The starting design was a 117-residue nanobody modelled against the gas vesicle protein GvpL/GvpF of Actinophytocola oryzae, with two of its loops, CDR1 and CDR3, resting on a largely helical surface. All structures and outcomes described here were computed, and none was tested in the laboratory.

Target sequence: MRPAMLDGLVEVHACLRFDEEEALVAAHDERLSGTRSTYDLVTWRRARSDALLAPVAAAARGQVLLPDRVPTEERRAFLLPHEDVASARAVITALTHLAGVETECTGPLPPVSFVPAPPI

Starting nanobody: QVQLVESGGGLVQAGDSLRLSCAASGRLLKHMVMGWFRQAPGKERERVASISPDGGSTDYADSVKGRFTISRDNAKRTLYLQMNTLKPEDTAVYYCAAAIALDWLYWGQGTQVTVSS

The two are predicted to dock like this:
Amino acid sequence: MRPAMLDGLVEVHACLRFDEEEALVAAHDERLSGTRSTYDLVTWRRARSDALLAPVAAAARGQVLLPDRVPTEERRAFLLPHEDVASARAVITALTHLAGVETECTGPLPPVSFVPAPPI
Amino acid sequence: QVQLVESGGGLVQAGDSLRLSCAASGRLLKHMVMGWFRQAPGKERERVASISPDGGSTDYADSVKGRFTISRDNAKRTLYLQMNTLKPEDTAVYYCAAAIALDWLYWGQGTQVTVSS
């Protein structure tokens, strides 16, 4: 059975996929800036996902990264109050209207990503 | 579902004040940047003002600085634009908008403001 601290909470998954051409344009601009930092597509996708999912993350009680299924995606689980699920799904889905962004949203799900594993 | 509905527009004389309101529905809008835009006939839509989710940071177009004030009340789910010292060049349809990561995703239908000399 789930812990009482998870009562009224559910899990929603967000999957964002990005057009790498937009990322390559950003890398070109960074080279012109003359900084020592190296551009990294993994870092770019992580930062972009943080920015795009910020309203969902602000409503969530927690989030975790999920394993990628393909190289160009970012996947996260959010622990949300049940009453925020419809709004969170609507926000995640609306991100597909942005150029170079595809989304997939799954949930509500049992909060399995937020339940501690039993001791050995 | 997100909806934004503007009100408070009308016909006023130069020098007058108006306060626009935007009723926002959607539980996550309180976590978004919001703003006011305007579009005069035959011109491109321009940003007038924007405000951070917590209301702590604001930004204004140069043409309205010192005359217009953006504010939000997240408990009432309402965005405001106080417009003082109105000029004929402020005549436009005013739109409420909300953004994620500086991308303006949600828009109202607009409210007309007309300033006569």
């Amino acid at each position: 059975m789930r812990p009482a601290m998870l009562d009224g909470l559910v899990e929603v998954h967000a999957c964002l996929r990005f057009d790498e051409e937009e990322a390559l344009v950003a890398a070109h601009d960074e080279r012109l800036s003359g900084t020592r930092s190296t551009y990294d597509l993994v870092t770019w996708r992580r930062a972009r996902s943080d920015a795009l999912l910020a309203p969902v993350a602000a409503a969530a009680r927690g989030q975790v990264l999920l394993p990628d299924r393909v190289p160009t995606e970012e996947r996260r689980a959010f622990l949300l109050p049940h009453e925020d699920v419809a709004s969170a799904r609507a926000v995640i889905t609306a991100l597909t209207h942005l150029a170079g962004v595809e989304t997939e949203c799954t949930g509500p799900l049992p909060p399995v990503s937020f339940v501690p594993a039993p001791p050995i | 579902q997100v909806q934004l509905v503007e009100s408070g527009g009308g016909l006023v004389q130069a020098g007058d004040s108006l306060r626009l309101s935007c009723a926002a529905s959607g539980r996550l809008l309180k976590h978004m940047v919001m703003g006011w835009f305007r579009q005069a006939p035959g011109k491109e839509r321009e940003r007038v003002a924007s405000i951070s989710p917590d209301g702590g940071s604001t930004d204004y177009a140069d043409s309205v600085k010192g005359r217009f004030t953006i504010s939000r009340d997240n408990a009432k789910r309402t965005l405001y634009l106080q417009m003082n010292t109105l000029k004929p060049e402020d005549t436009a349809v005013y739109y409420c908008a909300a953004a994620i990561a500086l991308d303006w995703l949600y828009w109202g239908q607009g409210t007309q403001v007309t300033v006569s000399s």

Residues are numbered sequentially along each chain, not by an antibody convention. In CDR1, Arg27 met the target's Glu83 and Asp84, Leu28 lay among nonpolar side chains, and His31 and Met32 leaned on the target's Pro55. CDR3 residues Ile100, Ala101, Asp103 and Leu105 covered a patch including the target's Ala51, Leu52, Leu95 and Leu98. Each design was made from, and compared with, the best so far, called the template. Substitutions are always in the binder.

For Arg27 to Leu with Tyr106 to Asp, the predicted change in binding was a large decrease. Arg27 had formed a salt bridge with the target's Asp84 and a hydrogen bond to the Glu83 backbone, while Tyr106 had grazed Ala90, Val91 and Ala94. The variant could not be placed reliably. Grease beside acids and charge beside a nonpolar patch were both plausible liabilities, but their effects could not be separated.

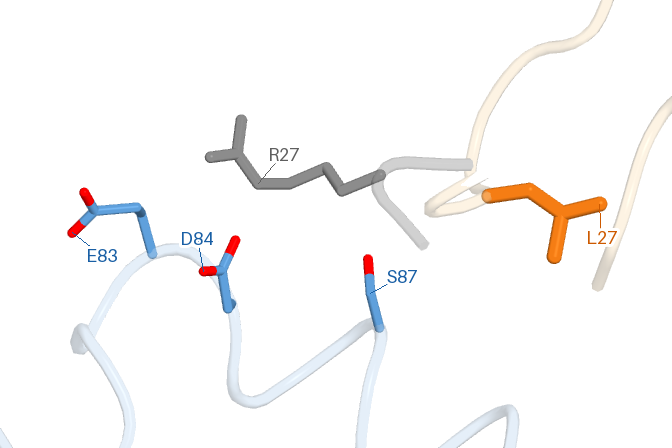
Arg27 to Leu, overlaid on the template's pose near Glu83, Asp84 and Ser87, with the old side chain gray, the new one orange and target residues blue. In every panel, a dashed line is a polar contact in that particular model; the discussion ignores those that don't recur across predictions.

With Leu105 to Val, predicted binding moved sharply downward. Leu105 had rested against Leu98 in a target loop, and no dependable pose emerged for the variant. Valine, shorter and branched close to the backbone, may have failed to reach its partner.

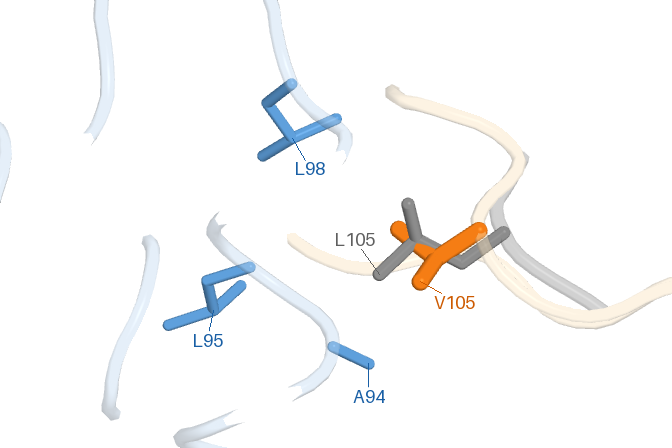
Leu105 to Val, with the target's Ala94, Leu95 and Leu98.

Leu105 to Tyr was expected to make the binder much less potent than the template. The leucine pair gave way to an uncertain pose. Since both a smaller and a larger residue fared poorly, the site seemed to select for shape.

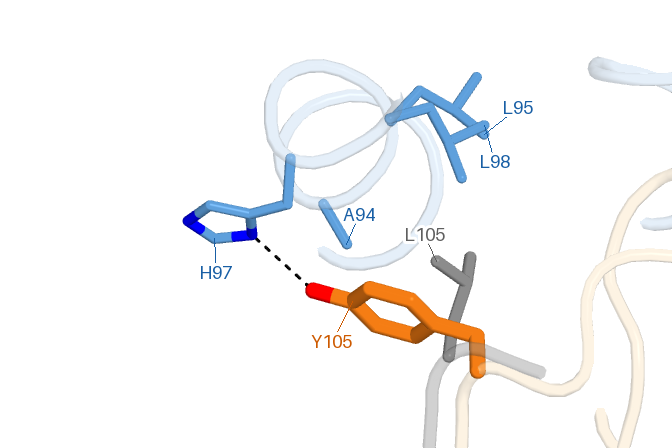
Leu105 to Tyr, with the target's Ala94, Leu95, His97 and Leu98.

His31 to Leu with Ile100 to Trp brought a large decrease in computed binding. His31 had touched the target's Pro55 and Ala58, and Ile100 had nestled among Leu52, Pro55 and Leu95. The new interface was unresolved. Tryptophan may have crowded its site, although the loss of histidine could also have mattered.

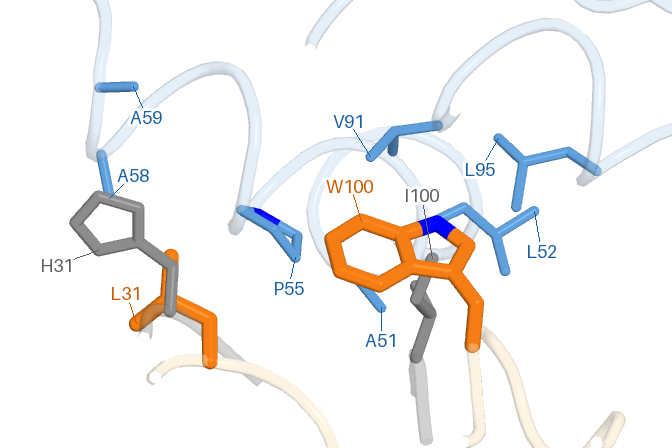
Ile100 to Trp and His31 to Leu, with target residues including Leu52, Pro55, Ala58 and Leu95.

After Leu28 to Ile, the direction of predicted binding was downward. Leu28 had fitted among the target's Val56, Ala59, Ser87, Ala88 and Val91, whereas its isomer yielded no trustworthy pose. The two are similarly hydrophobic, so the position of the branch probably mattered.

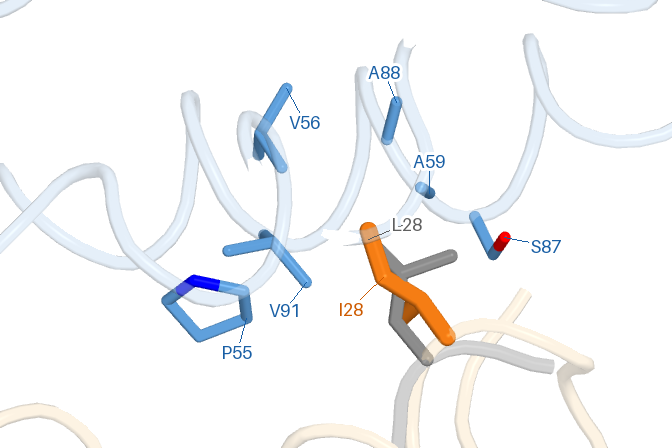
Leu28 to Ile, with target residues including Val56, Ala59, Ala88 and Val91.

Ala101 to Gly was predicted to leave the binder less potent. Alanine's nonpolar contact with the target's Ala51 was replaced by a hydrogen bond between their backbones, and Leu105 gained contact with Ala94. These gains perhaps failed to repay a lost methyl group and a more flexible loop.

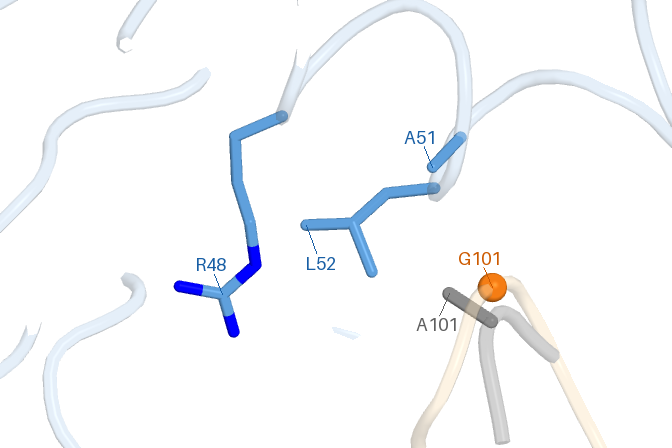
Ala101 to Gly, with the target's Arg48, Ala51 and Leu52.

The modelled effect of Tyr106 to Thr was a decrease in binding. Tyrosine had only brushed the target's Ala90, Val91 and Ala94, yet without it the complex became uncertain. The ring may have covered that surface or supported CDR3 in a way threonine could not.

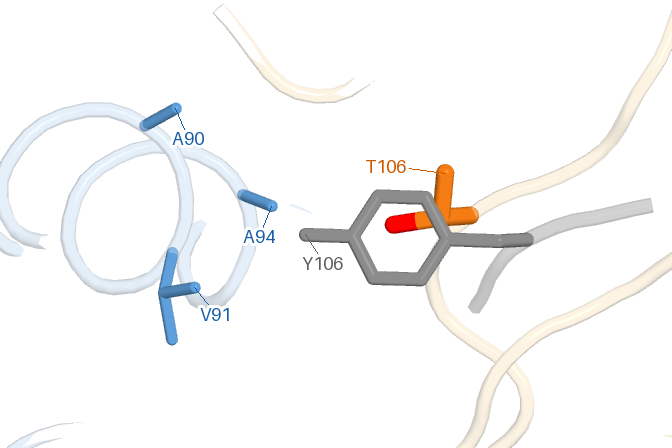
Tyr106 to Thr, with the target's Ala90, Val91 and Ala94.

Asp103 to Trp sent predicted binding steeply downward. Aspartate had paired with the target's Arg48 and touched Leu98; the variant had no convincing placement. Lost charge, added bulk or both could have been responsible. The starting design remained the template.

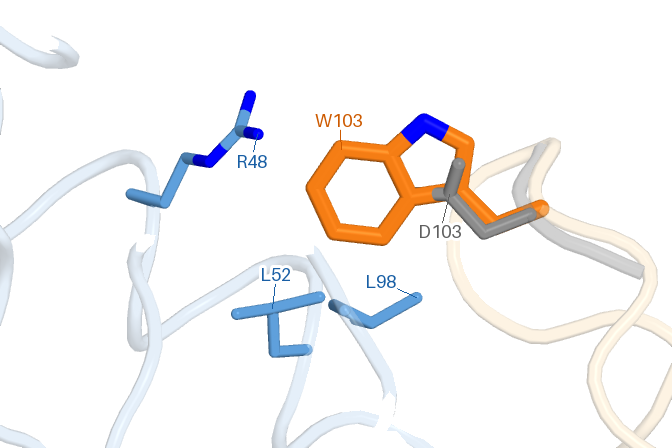
Asp103 to Trp, with the target's Arg48, Leu52 and Leu98.

Tyr106 to Trp was expected to render the binder more potent. A glancing contact became firm packing against the target's Val91 and Ala94, and His31 gained contact with Ala59. The broad indole ring presumably covered these small nonpolar side chains more fully. This design became the template.

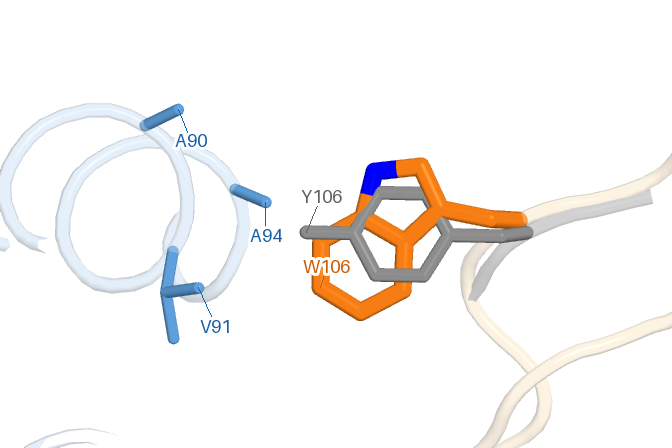
Tyr106 to Trp, with the target's Ala90, Val91 and Ala94.

For Ala101 to Trp, the computed change in binding was a decrease. Tryptophan lay against the target's Ala51 just as alanine had, so the contacts did not explain the loss. Taken with glycine, it suggested that a methyl group was about the useful size.

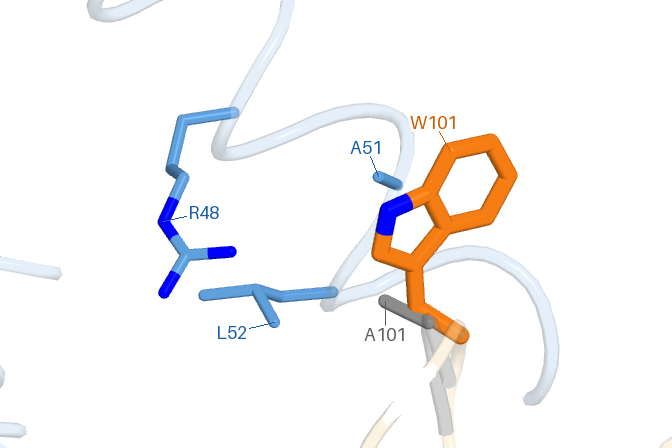
Ala101 to Trp, with the target's Arg48, Ala51 and Leu52.

With Arg27 to Ser, predicted binding moved upward. The salt bridge to the target's Asp84 became a hydrogen bond, the contacts with Glu83 disappeared, and a backbone hydrogen bond to Ser87 persisted. Leu28 gained its own backbone bond to Ser87, and the binder's Gln1 one to Ala86. A short polar residue may have let CDR1 settle closer to the helix. Ser27 joined Trp106 in the template.

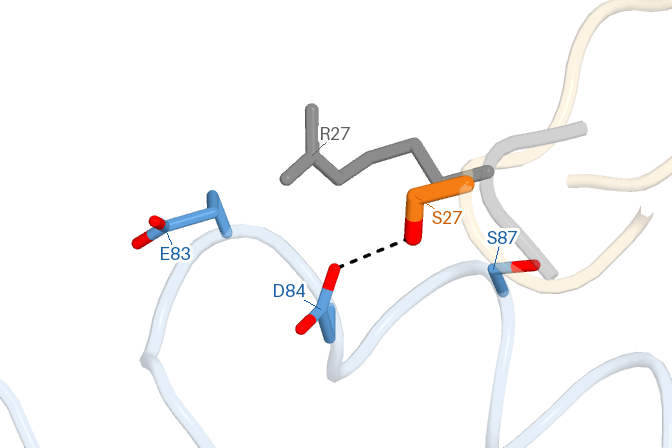
Arg27 to Ser, with the target's Glu83, Asp84 and Ser87.

Ile100 to Phe was modelled as making the binder far less potent. Isoleucine's fit among the target's Leu52, Pro55 and Leu95 gave way to an unreliable pose. A rigid aromatic ring was probably the wrong size or shape for that space.

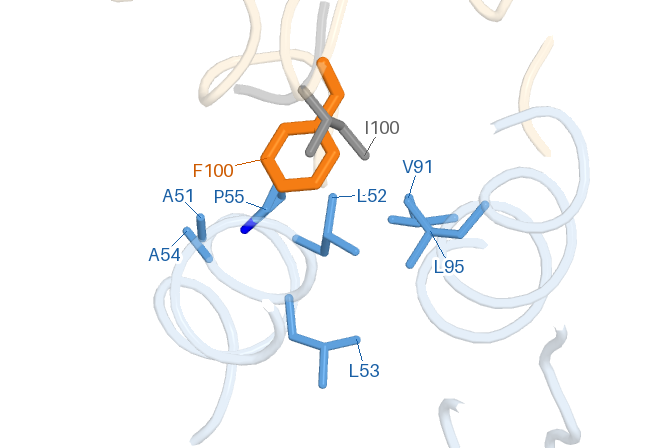
Ile100 to Phe, with target residues including Leu52, Pro55 and Leu95.

Leu28 to Ser with Asp103 to Ile produced a large decrease in predicted binding. In this template, Leu28 also reached the target's Pro55 and Asp84, while Asp103 touched Leu98 but no longer paired with Arg48. No credible pose was found. Serine would have left the leucine's niche underfilled, though either substitution could have contributed.

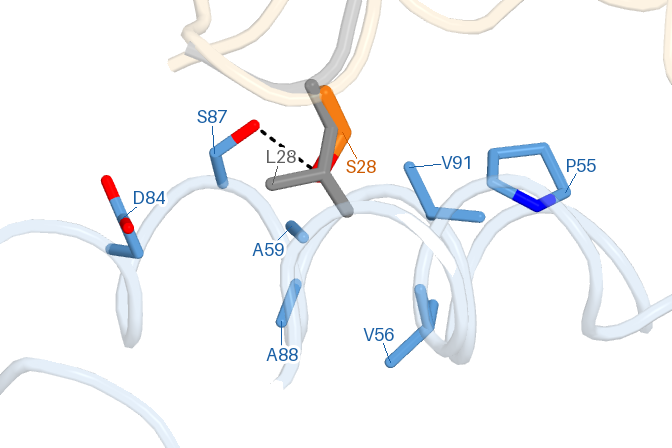
Leu28 to Ser, with target residues including Val56, Ala59, Ala88 and Val91.

After Leu28 to Asp with Ile100 to Leu, computed binding turned sharply downward. Both original residues had occupied nonpolar sites flanking the target's Pro55, and the variant's position was uncertain. Burying a carboxylate near the target's Val56, Val91 and Asp84 was likely costly; the effect of leucine at position 100 alone remained unknown.

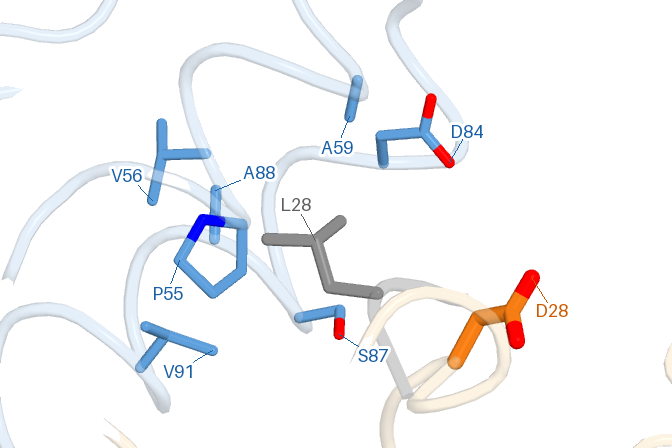
Leu28 to Asp, overlaid on the template's pose near target residues including Val56, Asp84 and Val91.

Lys30 to Arg with Ala99 to Gln was predicted to make the binder more potent. Neither original residue had held a steady target contact. Arg30 formed a salt bridge with the target's Asp84, while Gln99 made no lasting contact. The ion pair offered a plausible explanation, but an indirect effect of glutamine could not be excluded. Both entered the template.

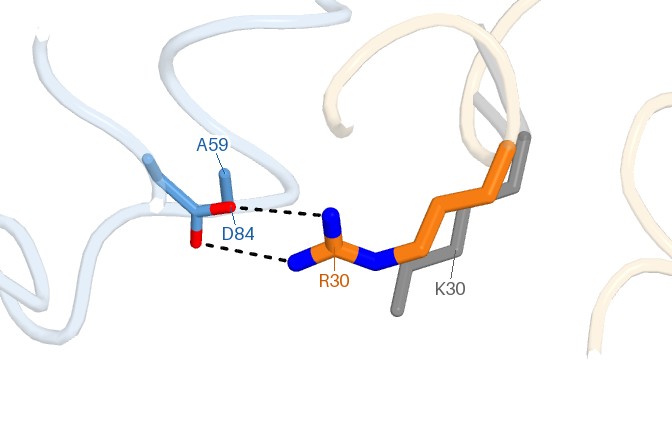
Lys30 to Arg, with the target's Ala59 and Asp84.

For Trp106 to Phe, the predicted change in binding was essentially none. Phenylalanine kept the contacts with the target's Val91 and Ala94, and the binder's Val2 gained one with Ala90. A ring lacking tyrosine's hydroxyl apparently sufficed. The template retained Trp106.

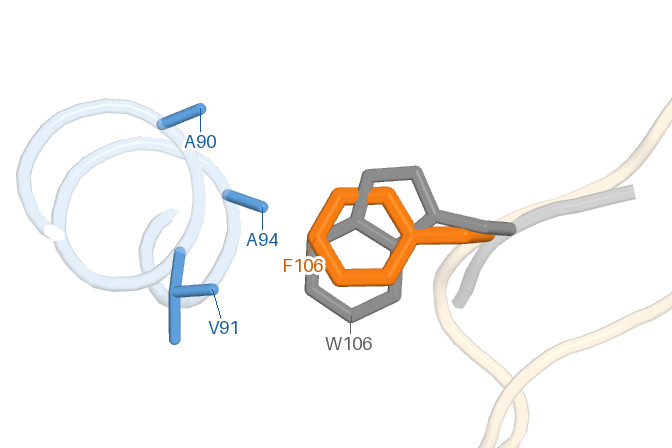
Trp106 to Phe, with the target's Ala90, Val91 and Ala94.

The best design thus carried Arg27 to Ser, Lys30 to Arg, Ala99 to Gln and Tyr106 to Trp. Its interface was modelled with confidence, and its predicted binding far exceeded that of the start.

Final nanobody: QVQLVESGGGLVQAGDSLRLSCAASGSLLRHMVMGWFRQAPGKERERVASISPDGGSTDYADSVKGRFTISRDNAKRTLYLQMNTLKPEDTAVYYCAAQIALDWLWWGQGTQVTVSS

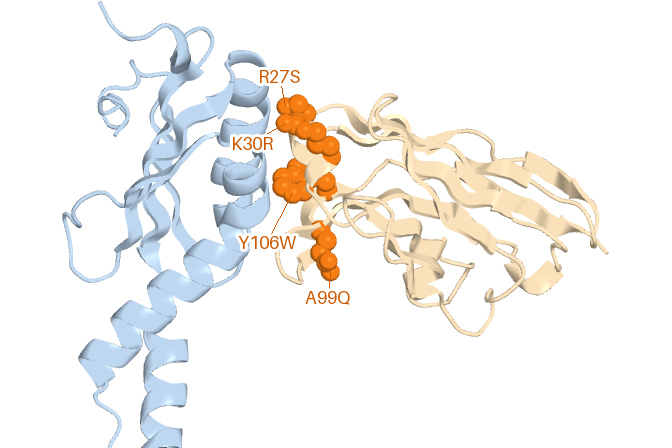
The final complex, with the target pale blue, the binder pale orange and the side chains that differ from the start as orange spheres.

The predictions favored a closely fitted nonpolar core: Leu28 among the target's Val56, Ala59, Ala88 and Val91, Ile100 against Leu52, Pro55 and Leu95, Ala101 against Ala51, and Leu105 against Leu98. Tryptophan or phenylalanine at position 106 best covered Val91 and Ala94. At the acidic edge they favored a small polar Ser27 beside Asp84, with Arg30 supplying a salt bridge, although Arg30 was tested only alongside Gln99. His31, Met32 and Asp103 completed the interface, but their requirements were less clearly defined. The predictions disfavored aromatic bulk at positions 100, 101, 103 and 105, altered branching at 28, trimming at 101 or 105, and small polar residues at 106.